A phenylalanine sits on one strand of the target, a DUF177 domain-containing protein from Helicobacter, offering a flat, oily ring with charged residues close by. Facing it is a helical minibinder of 63 residues.

The target: MQLAFQKVFQACKNGEKIPFFVESDDRKAQLEGILSYDNSHFNLLKLNGILKGSITLICDISGEEYEKTLNEPLEFYLSDGFVNLDNEHFEDVVECENSSINFKEILHGELEMIRCDYHTKDD

The starting binder: SEEEEEAVIEKYVSQARAAENLDEVYDVMDSFNEWVDDNLSVRVAVAVIEEALSILRELEAQQ

Predicted starting complex, target first:
């Protein structure tokens, strides 16, 4: 699922809340939510969503695969390409390429961040 | 065209409205996401996804 960033941004600046839904390639995980604009960060879209389903992880101690249930609220921002932010107040920003919001790539990125963390089967 | 967009909206909205459980709504939305990847239409995505999510939340409340 891909949407033109500037079309979504203009709609959100006009007070609209844009729904989205995407599912992982293996259909195990889903990300659903809304895009909006708030006054705290000009030129950014706000993503509020929930990551649901399951993910296959590798136990860092045993090396065995296991399934972890996901039910995670997410909140971060999207930018139209590169953005230079003040690091004094860290904000979680995903830079969208080609002026396009690629929701499947966003979901994949969230899943990869989870996979790259340290995991044990009892987490 | 606007006529093509309305036809796509009706197609997916009617499928979502016919869904009887969460998995059927997910199947409709997965099929729609394959279409939208080729077309980049905000108007169609809003219309379909708003209705599909409304149905999804209603079905969740029945559980």
């Amino acid at each position: 699922m891909q949407l033109a960033f500037q079309k979504v941004f203009q709609a959100c600046k006009n007070g609209e809340k844009i729904p989205f839904f995407v599912e992982s390639d293996d259909r195990k995980a889903q990300l659903e939510g809304i895009l909006s604009y708030d006054n705290s960060h000009f030129n950014l879209l706000k993503l509020n969503g929930i990551l649901k389903g399951s993910i296959t992880l590798i136990c860092d101690i045993s090396g065995e695969e296991y399934e972890k249930t996901l039910n995670e609220p997410l909140e971060f921002y999207l930018s139209d390409g590169f953005v230079n932010l003040d690091n004094e107040h860290f904000e979680d920003v995903v830079e969208c390429e080609n002026s396009s919001i690629n929701f499947k790539e966003i979901l994949h990125g969230e899943l990869e961040m989870i996979r790259c963390d340290y995991h044990t089967k009892d987490d | 065209s606007e006529e093509e967009e309305e036809a796509v909206i009706e197609k997916y909205v009617s499928q979502a409205r016919a869904a009887e459980n969460l998995d059927e709504v997910y199947d409709v939305m997965d099929s729609f996401n394959e279409w939208v990847d080729d077309n980049l239409s905000v108007r169609v995505a809003v219309a379909v996804i708003e209705e599909a999510l409304s149905i999804l939340r209603e079905l969740e409340a029945q559980q």

That phenylalanine is the target's F21, and the binder's second helix lies against it. A binder loop runs past the target's N-terminus, and the third helix covers the target's I18, P19 and F20. Every structure and binding outcome here is a computational estimate, and none has been measured.

## Position 40

The binder's L40 sits in the loop, against the target's Q2. Which way does L40→T shift affinity?

Upward, by prediction, and the edit is kept. Threonine leaves Q2 and only grazes the target's K7. A small polar residue may suit this loop better, though the contacts don't explain the gain.

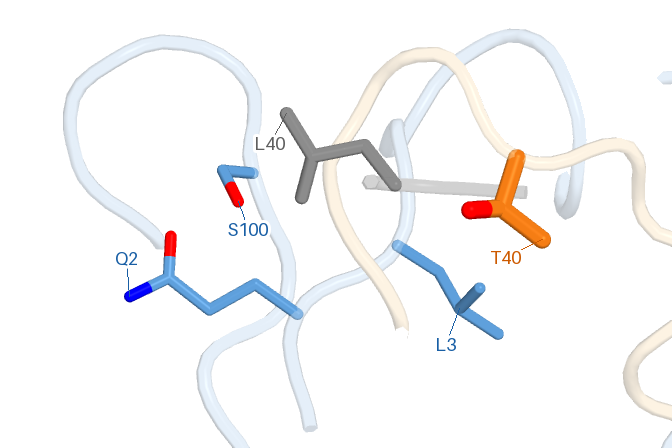
L40→T near the target's Q2, L3 and S100, with the old side chain gray, the new one orange and target residues blue. In every panel, a dashed line is a polar contact in that particular model; the text follows the consensus of the predictions, so the two can differ.

## Histidine at 26

The binder's Y26, on the second helix, rests on the target's F21 and Q30. Is there any benefit from Y26→H?

None: it is a predicted liability, so tyrosine stays. Histidine still meets F21 and hydrogen-bonds to the target's E23, but Q30 is let go, and the binder's E60 loses its salt bridge to the target's K52. The smaller ring probably fits this surface less well.

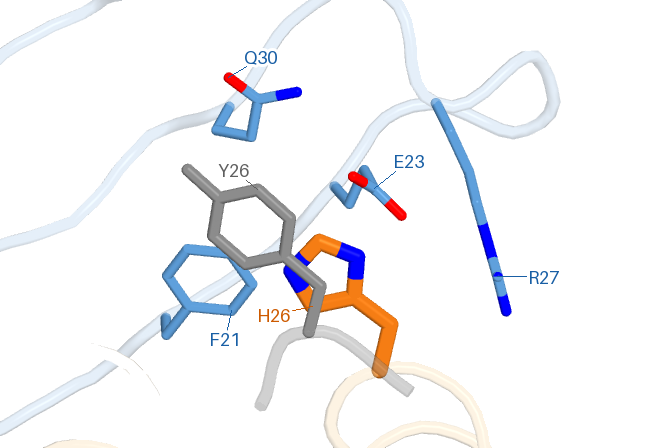
Y26→H with the target's F21, E23, R27 and Q30.

## Positions 29 and 60

The binder's M29 also leans on F21, while its E60 pairs with the target's K52, close to the like-charged E32. If the best design so far acquires M29→A and E60→S, where does binding move?

Sharply downward, most likely, and both are dropped. Alanine still touches F21 but offers much less surface, and serine has no lasting contact. Thinner packing, the missing salt bridge or both could be responsible.

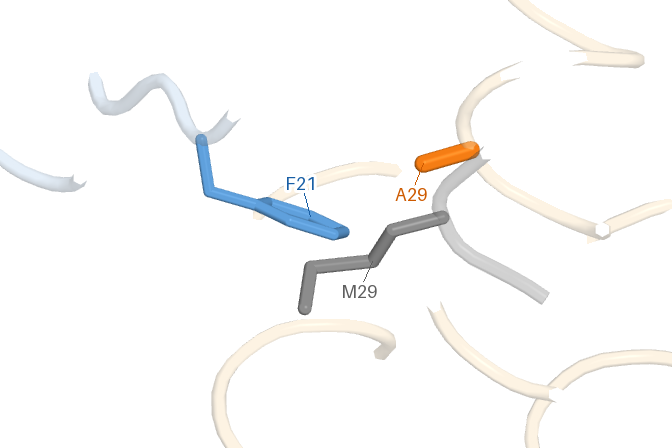
M29→A beside the target's F21.

## Positions 29, 42 and 46

Besides M29 on F21, the binder has V42 against the target's K7, V8 and I18, and V46 against I18 and P19. What do M29→W, V42→Q and V46→L do to affinity?

They lower it greatly in the prediction and are discarded. The mutant cannot be placed reliably on the target. Enlarging three interface residues at once may crowd the fit.

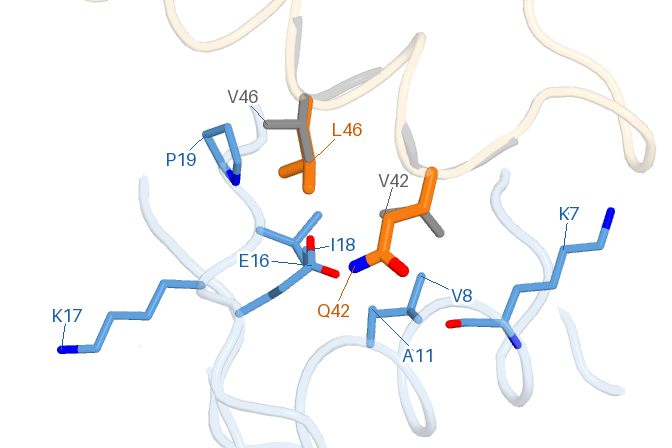
V42→Q and V46→L, laid onto the earlier design's pose, near the target's K7, V8, I18 and P19.

## Position 23

The binder's D23, on the second helix, just brushes the target's R27. With D23→E, does the binder hold on any differently?

Yes, it is predicted to hold on better, and the edit is carried forward. Glutamate makes the same glancing contact, so the interface offers no explanation. Its greater liking for helices might contribute.

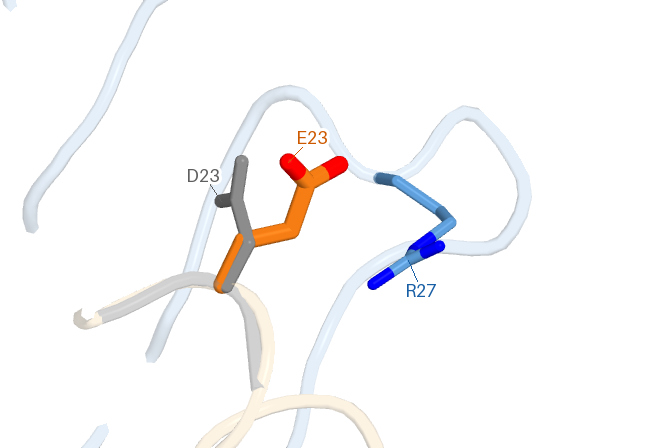
D23→E near the target's R27.

## Positions 23, 27 and 42

The binder's new E23 lies near the target's R27, its D27 forms a salt bridge with that arginine, and V42 sits against K7, V8 and I18. Which way do E23→D, D27→T and V42→S shift affinity?

Predicted affinity drops steeply, so none is kept. Aspartate 23 takes over the salt bridge and threonine hydrogen-bonds to R27, but serine only skims the target's A11, E16 and I18. Losing valine's hydrophobic packing is a plausible cause, though these edits also undo the previous gain.

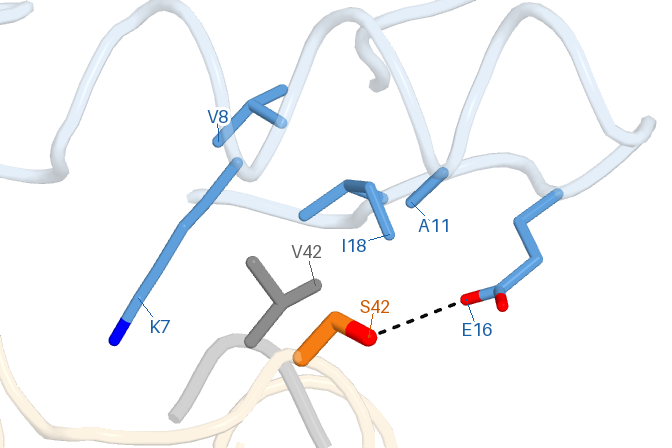
V42→S among the target's K7, V8, A11, E16 and I18.

## Positions 23, 37 and 46

The binder's E23 and D37 lightly touch the target's R27 and Q2, respectively, and V46 lies on I18 and P19. Is anything gained from E23→Q, D37→L and V46→F?

No, together they are a large predicted liability and are set aside. No trustworthy binding arrangement emerges. Phenylalanine may be too big for valine's place, but removing the two acids could matter too.

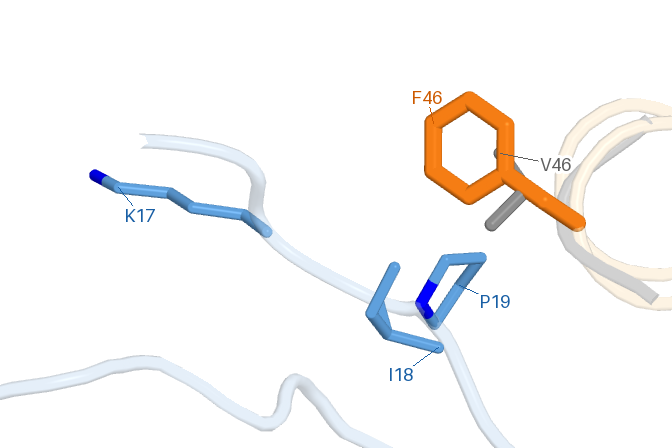
V46→F with the target's K17, I18 and P19.

## Positions 25 and 38

The binder's V25 has no regular partner on the target. Its D38, in the loop, hydrogen-bonds to the target's S100 and, through backbone, to K7. Where would binding move with V25→I and D38→Y?

Upward, most likely, and both join the best design so far. Tyrosine trades those bonds for packing against the target's A4 and S100, while isoleucine stays out of the interface. The ring may bury useful surface, or isoleucine may firm up the binder itself.

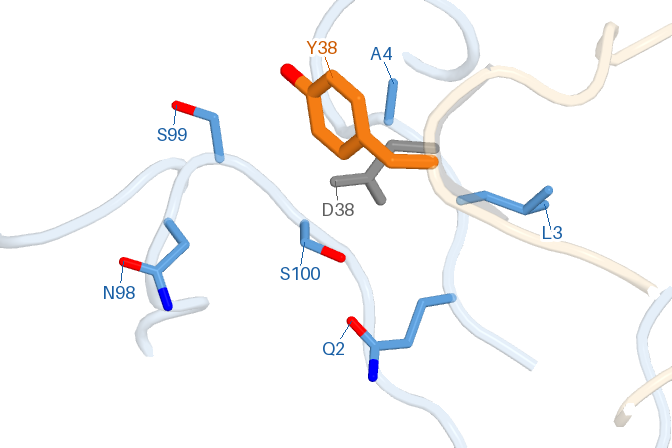
D38→Y near the target's Q2, A4, S99 and S100.

## Positions 30, 46 and 60

The binder's D30 pairs with the target's R27 but sits near its acidic E23. V46 covers I18 and P19, and E60 bridges to K52. What do D30→E, V46→Y and E60→D do to affinity?

They lower computed affinity a great deal and are not adopted. Glutamate 30 switches to the target's K104 without escaping E23, tyrosine keeps valine's partners, and the shorter aspartate 60 loses K52. Bulk at 46 and the broken bridge are both suspects.

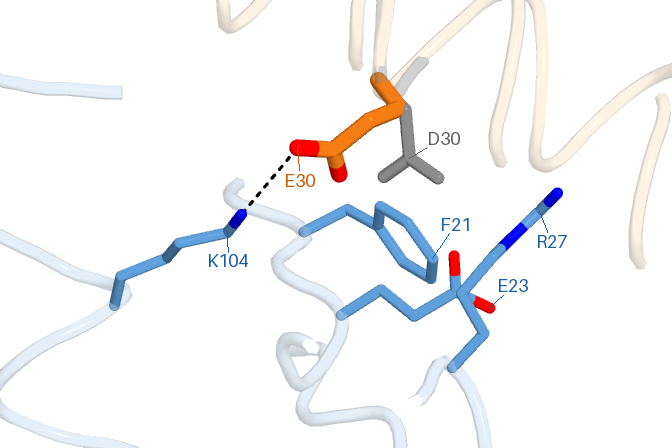
D30→E with the target's F21, E23, R27 and K104.

## Positions 39 and 46

The binder's N39 makes a backbone hydrogen bond with the target's K7, and V46 spans I18 and P19. Does a mutant with N39→P and V46→M hold on any differently?

Yes, it loses much of its modelled hold, and both edits are dropped. The K7 bond disappears, methionine meets only I18, and the binder's V42 slips off I18. Proline may reshape the loop, and a long, flexible side chain may sit poorly at 46.

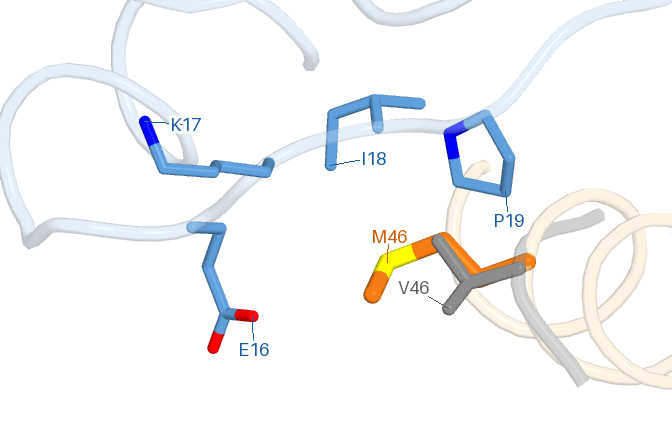
V46→M with the target's E16, K17, I18 and P19.

## Leucine at 26

Back on the second helix, Y26 still lies on the target's F21 and Q30. Which way does Y26→L shift affinity?

Downward, according to the prediction, so tyrosine remains. Leucine keeps F21 but not Q30, and the bridge from the binder's E60 to K52 goes again. Being hydrophobic is apparently not enough here.

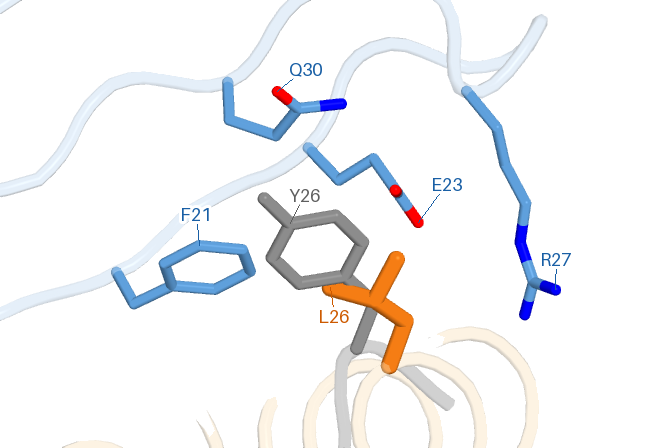
Y26→L with the target's F21, E23, R27 and Q30.

## Position 55

The binder's I55, on the third helix, makes no consistent contact with the target. Is there any benefit from I55→R?

No benefit and no harm are predicted, and the edit is not taken up. Arginine finds no partner either, which probably explains why such a different side chain is tolerated.

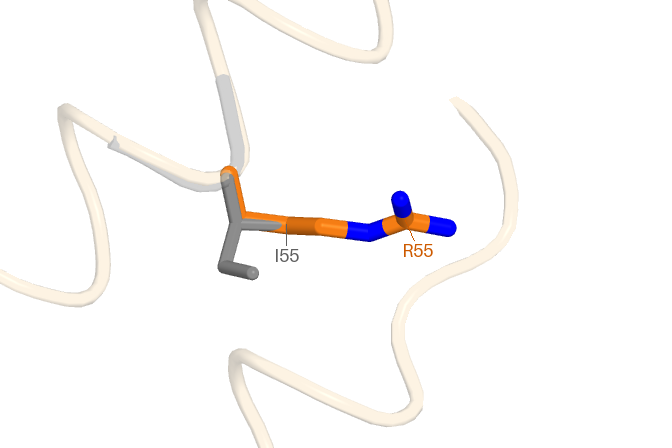
I55→R, with no target residue close enough to draw.

## Position 39

The binder's N39 has its backbone hydrogen bond with the target's K7. If the best design so far acquires N39→D, where does binding move?

Probably nowhere, and asparagine stays. Aspartate preserves the bond, as one might expect when the backbone does the work. The added negative charge seems to earn nothing from the lysine.

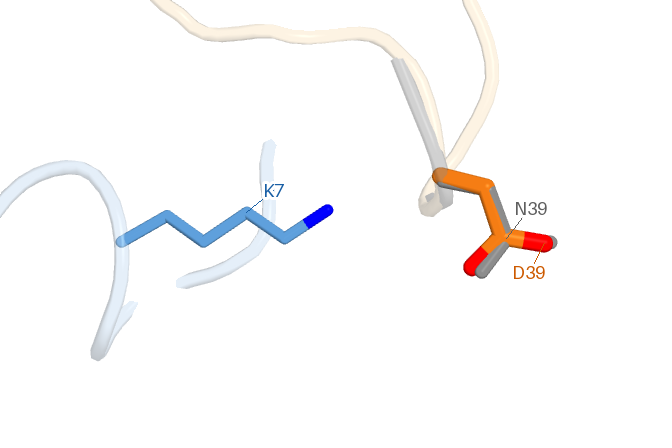
N39→D beside the target's K7.

## Alanine at 26

The ring of the binder's Y26 covers the target's F21 and Q30. What does Y26→A do to affinity?

It lowers predicted affinity sharply and is discarded. Alanine reaches neither partner and only grazes the target's E23 and R27. The binder's E23 gains a salt bridge to R27, while E60 loses its own to K52. The missing ring likely leaves a gap too costly to offset.

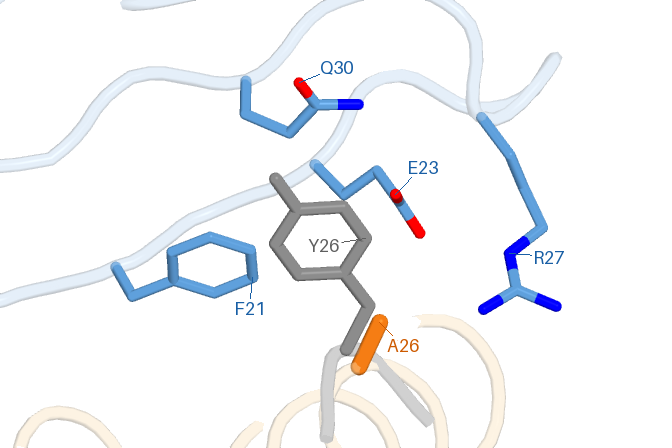
Y26→A with the target's F21, E23, R27 and Q30.

## Tryptophan at 26

Again the starting point is Y26 against the target's F21 and Q30. With Y26→W, does the binder hold on any differently?

Yes, its computed hold is far weaker, and tyrosine stays. Tryptophan keeps both partners, so the contacts alone don't explain the loss. With smaller residues also faring poorly, the site seems to favor tyrosine's particular size and shape.

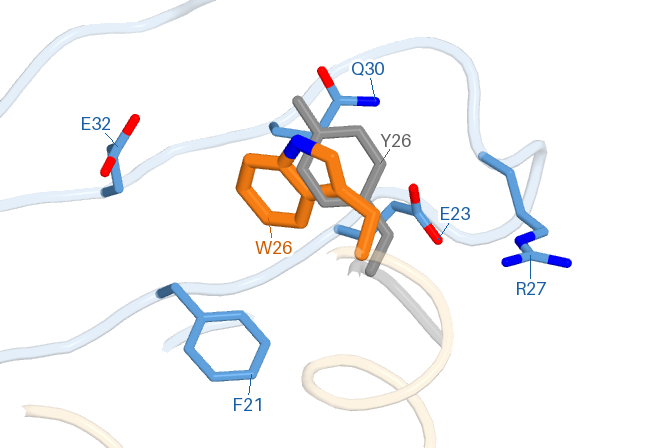
Y26→W with the target's F21, E23, R27, Q30 and E32.

## Positions 38 and 39

The binder's Y38 rests on the target's A4 and S100, next to N39 and its backbone bond to K7. Which way do Y38→P and N39→D shift affinity?

Neither way: affinity is likely about the same, and the pair is not kept. Proline settles against the target's Q2, and the K7 bond survives. Since N39→D was neutral alone, the tyrosine ring appears replaceable.

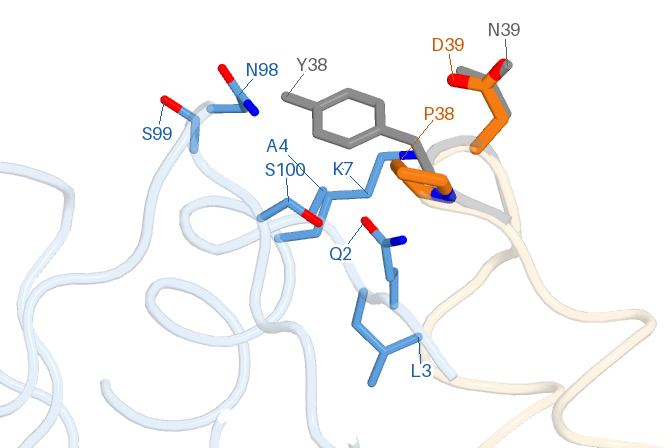
Y38→P and N39→D near the target's Q2, A4, K7 and S100.

## Positions 30, 36 and 45

The binder's D30 lies between an attractive R27 and a repulsive E23 on the target. V36 sits against the target's M1, and A45 just reaches its L3. Is there any benefit from D30→N, V36→A and A45→V?

Yes, a predicted benefit, and all three are carried forward. Asparagine gives up the salt bridge but hydrogen-bonds to E23, alanine keeps M1, and valine nestles against L3. The binder's Y38 also gains a backbone-to-backbone bond with Q2. Less repulsion and fuller packing may both help, but their shares can't be separated.

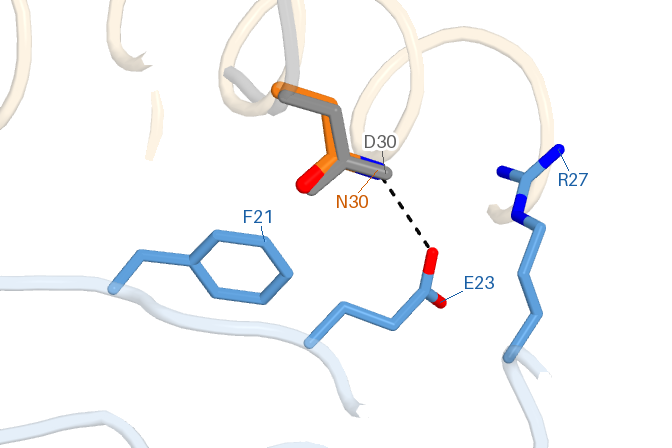
D30→N with the target's F21, E23 and R27.

## Positions 30 and 37

The binder's N30 now bonds to the target's E23, and D37 brushes Q2 and L3. Where would binding move with N30→D and D37→L?

Far downward, most likely, so neither stays. Aspartate puts acid beside acid again, and leucine only skims Q2. The binder's A36 lets go of M1, and Y38 loses A4 and its Q2 bond. Repulsion, a disturbed loop or both may be to blame.

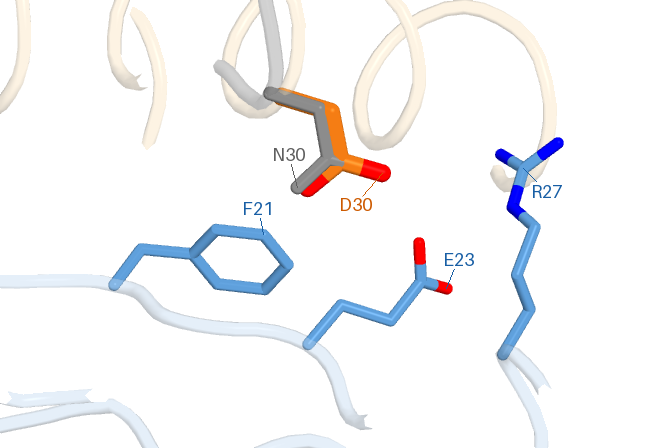
N30→D with the target's F21, E23 and R27.

## Positions 26, 33 and 45

The binder's Y26 lies on F21 and Q30, N33 touches the target's M1 and hydrogen-bonds to the F21 backbone, and V45 meets L3. What do Y26→M, N33→L and V45→S do to affinity?

They lower it greatly in the prediction and are dropped. The mutant has no dependable placement on the target. It gives up an aromatic ring, a hydrogen-bonding amide and a hydrophobic contact together, and any of these could matter.

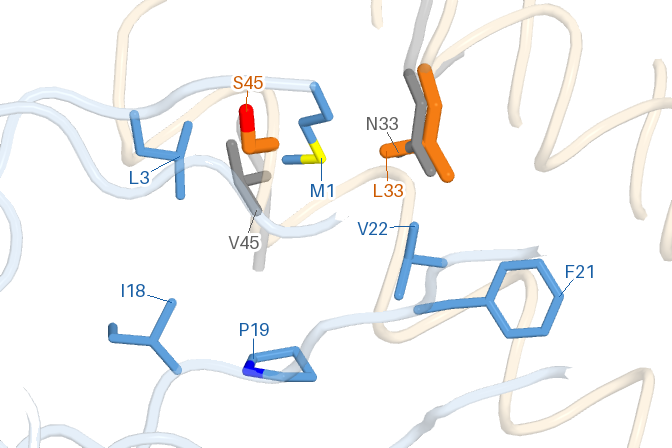
N33→L and V45→S near the target's M1, L3, P19 and F21.

## What the predictions favor

The best design overall carries D23→E, V25→I, D30→N, V36→A, D38→Y, L40→T and A45→V. It is predicted to bind far better than the start, with a confidently modelled interface.

Its sequence: SEEEEEAVIEKYVSQARAAENLEEIYDVMNSFNEWADYNTSVRVVVAVIEEALSILRELEAQQ

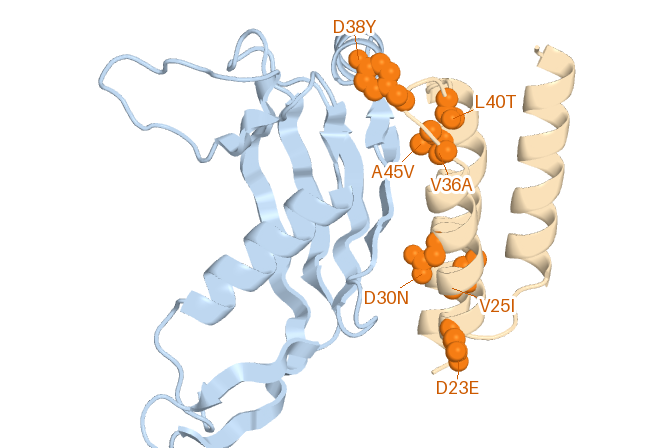
The final complex, target pale blue and binder pale orange, with side chains that differ from the start as orange spheres.

Around the target's F21, the predictions favor tyrosine at binder position 26, where histidine, leucine, alanine and tryptophan each fare worse. M29 adds cover for the ring, and N33 bonds to its backbone.

Along the third helix, they favor valines at 42, 45 and 46 against the target's L3, V8, I18 and P19, with I49 over P19 and F20. Every mutant with a larger residue at 46, or a polar one at 42 or 45, does far worse, though always alongside other edits.

For charge, the favored design sets D27 against the target's R27, R57 against E32 and E60 against K52. It has glutamate at 23, and a neutral amide at 30 rather than an acid beside the target's E23.

In the loop, it has threonine at 40 and backbone bonds from 38 and 39 to the target's Q2 and K7. There is some latitude at 38 and 39, as at 55 outside the interface, but proline at 39 and leucine at 37 appear only in mutants with large predicted losses and are best avoided.